Q: What surface does this minibinder cover on its target, an ArsR family transcriptional regulator from Marinicauda algicola?

Target: MEKMNAIDALSALAHEARLDIFRLLVRAGEDGLPAGEISARLDMRQNTASTNLAILHRAGLVSQRREGRSVIYAADFAGMHGLVGFLMKDCCAETPARVDALLETLAPGKGDSPCLDCTSP

Starting binder: GNHSEDEDKKEAFDRAFDEFVEAVEDLLEVIENAEGLSEEDEAKIDEATDNLLEKWRELAKFWPDPELREKALLAGEIIEALLIARLIAYLRNR

Folding the sequences together gives this model.
Amino acid sequence: MEKMNAIDALSALAHEARLDIFRLLVRAGEDGLPAGEISARLDMRQNTASTNLAILHRAGLVSQRREGRSVIYAADFAGMHGLVGFLMKDCCAETPARVDALLETLAPGKGDSPCLDCTSP
Amino acid sequence: GNHSEDEDKKEAFDRAFDEFVEAVEDLLEVIENAEGLSEEDEAKIDEATDNLLEKWRELAKFWPDPELREKALLAGEIIEALLIARLIAYLRNR
């Protein structure tokens, strides 16, 4: 992930309404939500929700898909993992093996049993 | 006494990193032990998440790039989101 892309993604989250949308979509999981339901649940004007969703989508933090006549938004886990990977490598370059182990633990679908310091027989 | 600034920063970094890793492990353990999303499970997840975010804020102070440092304090939401996504996937596969 490029540094400018990481700055853009962090800037997208540095806004109260966008953070609220992001948290809601993470909790909704891969099923996601249509923009109308996002605006209703957050008591947010529809145009505000649509603008903020576009910003989050452009930043790689939210994906969208069509289901019939609706556009469904969901949290983009690959984008989230890539952002954390950049940030951890930028902050913590002096401990690359520990950072790599942590990032593998955070990867979706990698851990049947989460363990950062697990010794198995 | 005289202290090396580099040695003091290394010790503080090591403590902050270890505490962050422990907070991640604690949250993952709470997720793994959750039987569902009962009020008790949600409260344990919330408490472990708050602790995780606190440890992330301490670790983020060691960010070497000042352009990213202020915004990186918000990146704790991304780490939390990855772990919550793991919870949702875990509960759906049970």

A: A broad, mostly helical surface, largely hydrophobic with some charged side chains. Every structure and outcome here is a computed prediction, unverified by measurement. Each variant is made from and compared with the baseline, the best design so far.

Q: Binder R92, in helix 3, forms salt bridges with target E30 and D31. Is R92K a predicted improvement?

A: Yes, and it joins the baseline. Lysine keeps only the D31 bridge, while binder W63 gains a hydrogen bond to target L87's backbone. These contacts don't clearly explain the gain.

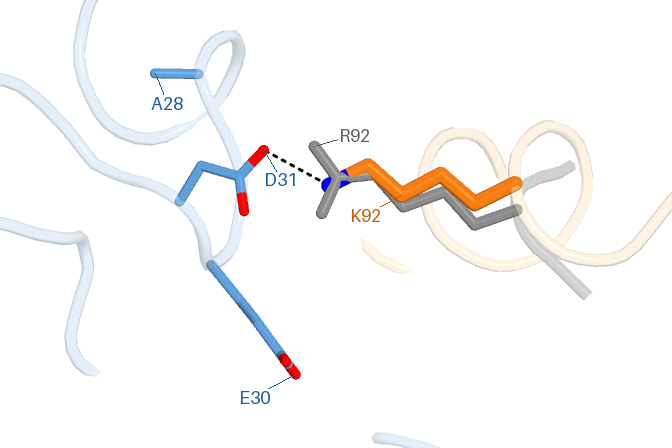
R92K near target A28, E30 and D31, with the old side chain gray, the new orange and target residues blue. Only one of the repeated predictions is pictured each time, with dashes for its possible hydrogen bonds; the discussion ignores those that don't recur across predictions.

Q: Binder I78 packs against target L13, M80, L83 and V84; binder R86 hydrogen-bonds to the target backbone at T105 and A107. True or false: I78N/R86L changes predicted binding very little.

A: False; it deteriorates sharply, leaving no reliable pose. Burying polar asparagine, losing arginine's hydrogen bonds, or both could be responsible.

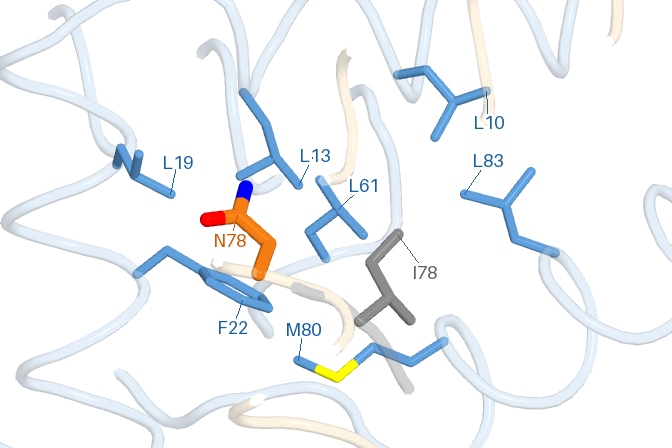
I78N laid onto the earlier pose, near target L13, M80 and L83.

Q: Binder A72 only grazes target L10. Can A72F out-bind the baseline?

A: No, it is predicted to fall far short, with no credible complex. There is probably no room for the ring.

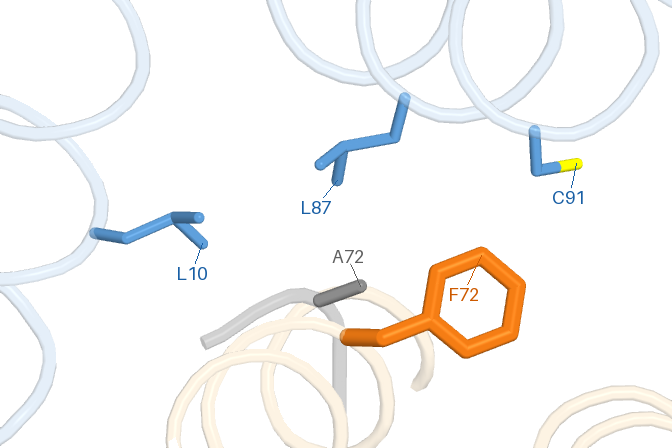
A72F near target L10, L87 and C91.

Q: Binder loop residue W63 touches target L87, M88 and C91, and hydrogen-bonds to D90 and L87's backbone. Is W63S an expected improvement?

A: Yes, and it is kept. Serine retains the D90 bond and C91 contact. Binder F17, F20 and L59 gain packing, though binder D14 loses its bridge to target R98. Removing bulk may let the neighbors settle closer.

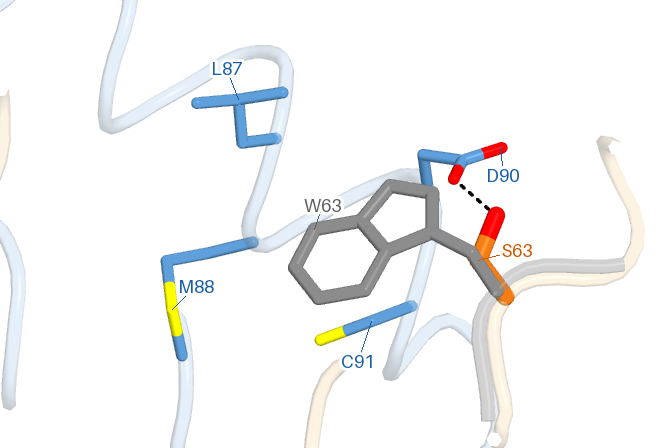
W63S near target L87, M88, D90 and C91.

Q: Binder K71 rests against target I7 and L10. True or false: K71L hardly alters predicted binding.

A: True, so K71 stays. Leucine touches the same pair, suggesting that lysine's hydrocarbon stem already does the job.

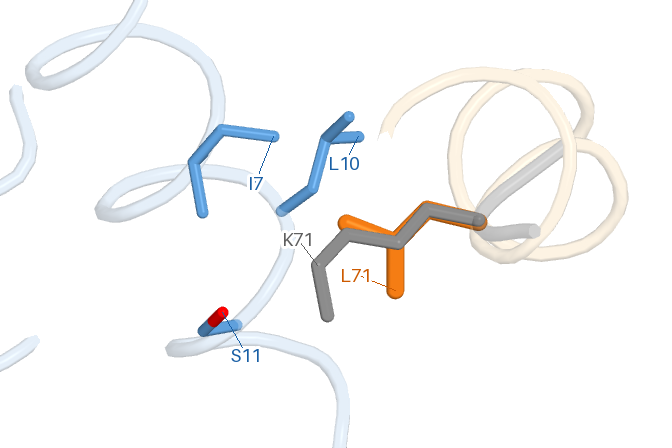
K71L near target I7, L10 and S11.

Q: Binder T49, in helix 2, makes no lasting target contact. Can T49S beat the baseline?

A: No, the prediction is a tie, and T49 stays. Serine also sits away from the target, which probably explains it.

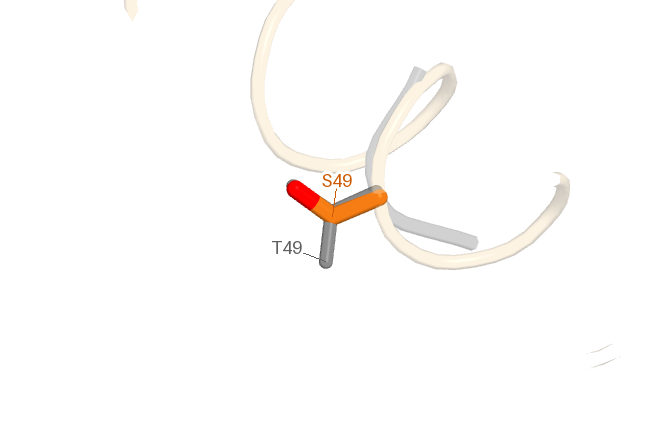
T49S, with no target residue close enough to draw.

Q: Binder L59 contacts target C91 and C92; binder L68 contacts target I7, F86 and D90. Is L59K/L68F a predicted improvement?

A: No, a large step backward, without a dependable pose. A buried charge or an oversized ring could each disrupt the packing.

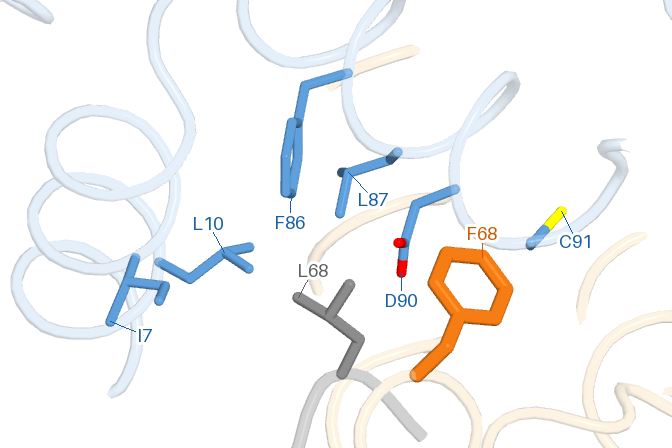
L68F near target I7, F86, L87 and D90.

Q: Binder F17, in helix 1, nestles among target M88, C92, T95, R98 and V99; binder E77 touches target L19 and pairs with R23. True or false: F17S/E77W leaves modelled binding much the same.

A: False; it deteriorates greatly, and the binder's placement becomes uncertain. The pair removes both a large hydrophobic side chain and a salt bridge, and either may matter.

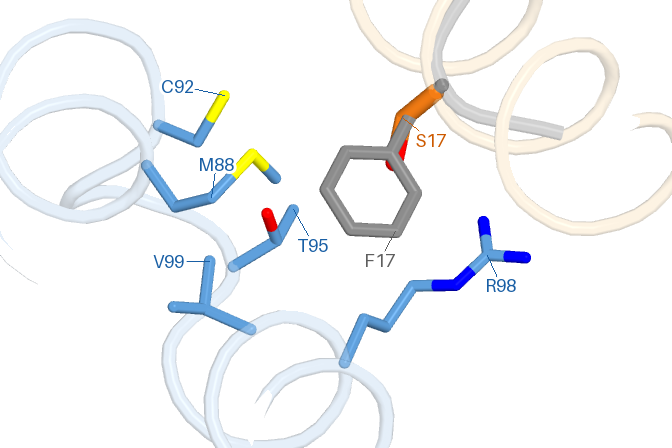
F17S near target M88, C92, T95, R98 and V99.

Q: Binder P64 touches target D90, and binder A75 touches target L87. Can P64K/A75L out-bind the baseline?

A: No, it falls far short in the prediction, with no convincing pose. Leucine may crowd the interface, or losing proline may loosen the loop.

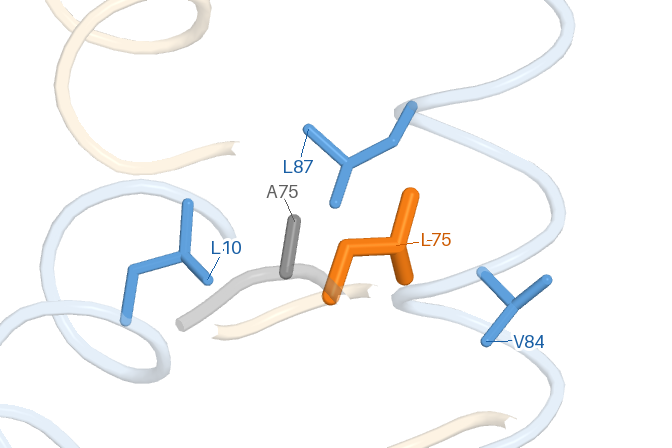
A75L near target L10, V84 and L87.

Q: Binder L59 lies against target C91 and C92, while binder A89 has no consistent partner. Is L59M/A89R a computed improvement?

A: No, a major step backward, with no trustworthy complex. The contacts don't explain it, and neither substitution can be singled out.

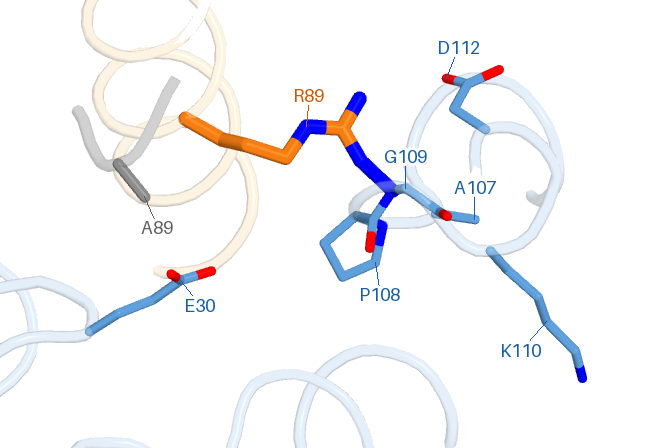
A89R near target E30, A107, P108 and D112.

Q: Binder F13 covers target C92 and T95. True or false: F13M changes predicted binding very little.

A: False; it deteriorates. Methionine keeps only C92, and binder F17 also loses target T95. The ring probably supports this cluster better than a flexible chain.

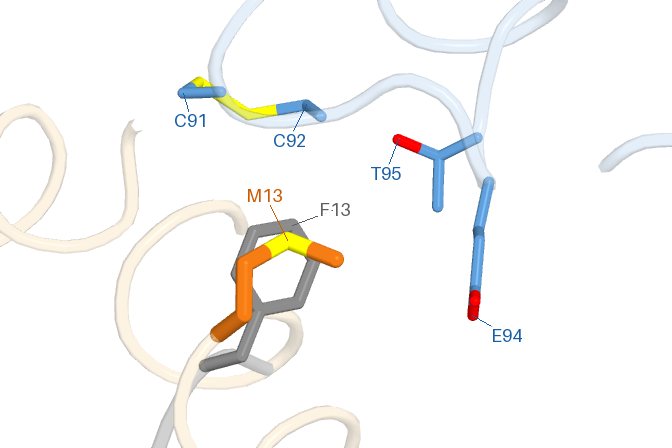
F13M near target C91, C92, E94 and T95.

Q: Binder I78 meets target L13, F22, M80, L83 and V84; binder A81 meets target F22 and V26. Can I78V/A81G out-bind the baseline?

A: Yes, it is predicted to, and both carry forward. Valine keeps target M80, L83 and V84, while glycine brushes target V26, F77 and M80. Together they may seat helix 3 more comfortably while keeping position 78 hydrophobic.

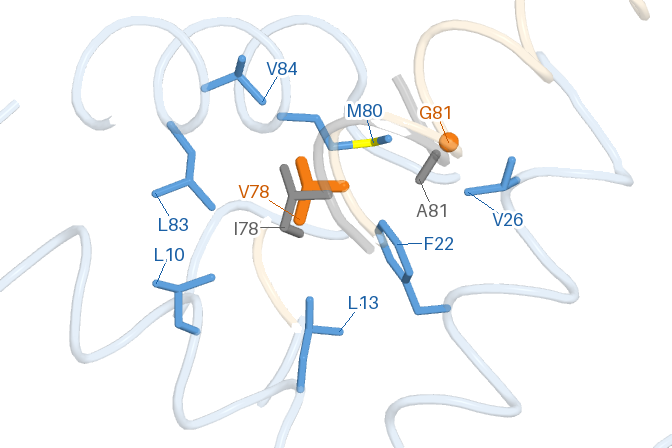
I78V/A81G near target F22, V26, M80, L83 and V84.

Q: Binder L74 spans target L10, L13 and A14. Is L74A a predicted improvement?

A: No, a step backward. Alanine reaches only L10, probably leaving this hydrophobic patch underfilled.

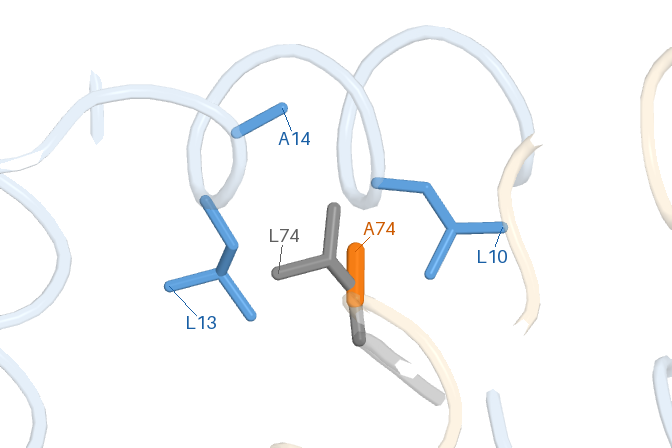
L74A near target L10, L13 and A14.

Q: Binder F17 still contacts target M88, C92, T95, R98 and V99. True or false: F17M makes little difference to computed binding.

A: True, so F17 stays. Methionine lies against target R98 and L102, suggesting that another sizable hydrophobic side chain can compensate by packing differently.

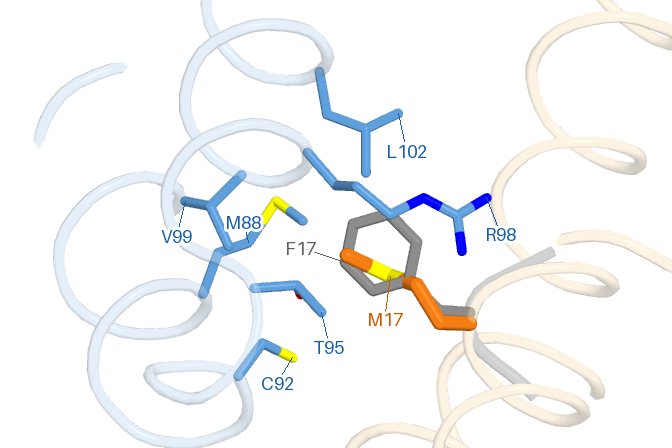
F17M near target M88, R98, V99 and L102.

Q: Binder L83 touches target L106, and binder R86 hydrogen-bonds to target T105's backbone. Can L83A/R86Q out-bind the baseline?

A: No, it is expected to fall far short. Alanine loses the contact, and glutamine only skims target T105 through P108. Both may be too short to hold this stretch.

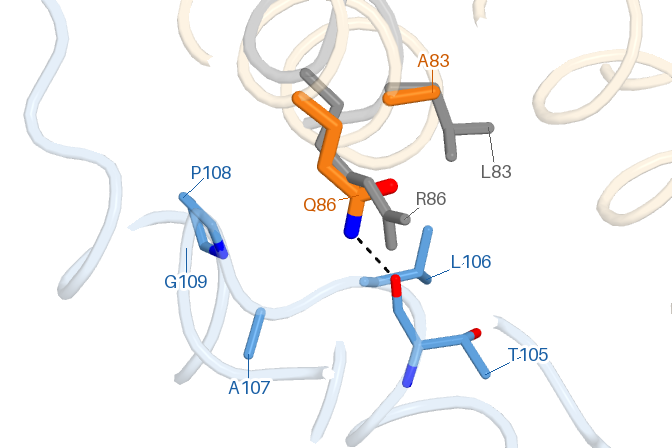
L83A/R86Q near target T105, L106, A107 and P108.

Q: With binder L59 on target C91 and C92, and binder R86 bonded to target T105, is L59E/R86Q a predicted improvement?

A: No, a large step backward, and no reliable pose emerges. Burying glutamate could be costly, as could giving up arginine's reach.

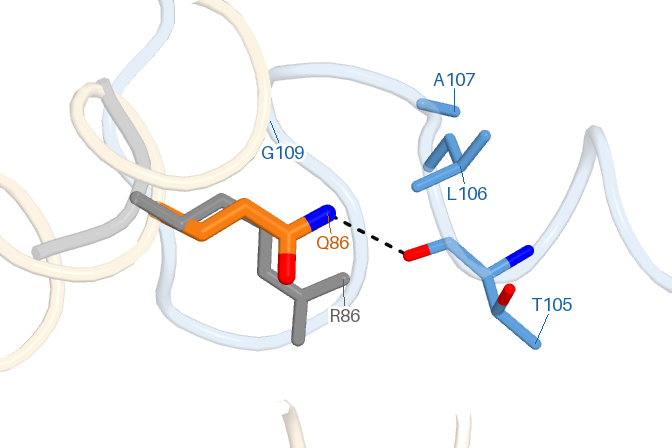
R86Q near target T105, L106, A107 and G109.

Q: Binder L68 sits among target I7, F86, L87 and D90. True or false: L68I barely shifts predicted binding.

A: False; it deteriorates. Isoleucine loses D90, binder E67 loses its bridge to target K3, and binder K71 leaves target I7. Branching nearer the backbone may disturb the start of helix 3.

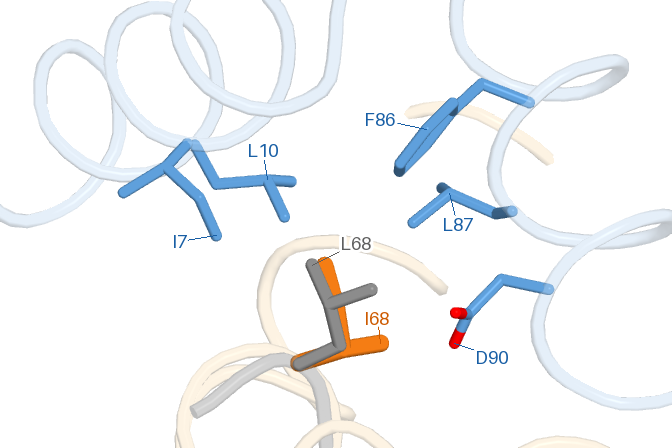
L68I near target I7, F86, L87 and D90.

Q: Binder A85 touches target F77, and binder I88 touches target R27. Can A85G/I88V out-bind the baseline?

A: Yes, by prediction it can, and both are kept. Glycine grazes target V26 and F77, valine retains target R27, and binder I84 now reaches R27 too. Less bulk may let the helix approach more closely, though neither substitution earns the credit alone.

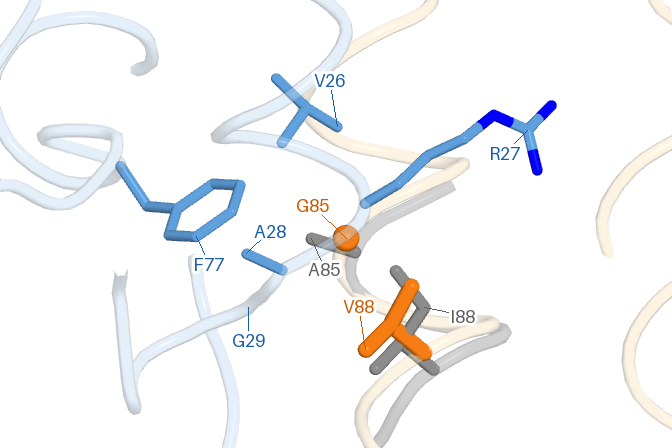
A85G/I88V near target V26, R27 and F77.

Q: Which design is best overall?

A: The one carrying W63S/I78V/A81G/A85G/I88V/R92K. It is predicted to be far better than the start, with a confidently modelled interface.

Final binder: GNHSEDEDKKEAFDRAFDEFVEAVEDLLEVIENAEGLSEEDEAKIDEATDNLLEKWRELAKFSPDPELREKALLAGEVIEGLLIGRLVAYLKNR

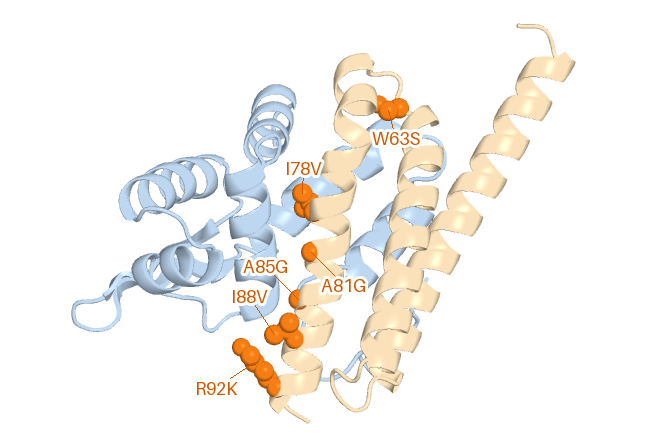
The final complex, with the target pale blue, the binder pale orange and side chains that differ from the start as orange spheres.

Q: What does this target want from a binder?

A: The predictions favor broad hydrophobic packing with carefully sized side chains. Around target M88 to L102, that means a ring at binder position 13, phenylalanine or methionine at 17, and support from binder F20 and L59. Against target I7 to A14, they favor leucines at binder 68 and 74.

Elsewhere they favor less bulk on the binder: a hydrogen-bonding serine at 63, and valines at 78 and 88 paired with glycines at 81 and 85. Salt bridges join binder D18, E67, E77 and K92 to target R98, K3, R23 and D31 respectively, while binder R86 holds the target backbone.

They argue against a bulky ring at binder 72, alanine at 74 and isoleucine at 68. Replacing binder L59 or R86, making 17 or 78 polar, or enlarging 75 also looks risky, though that evidence comes only from paired substitutions.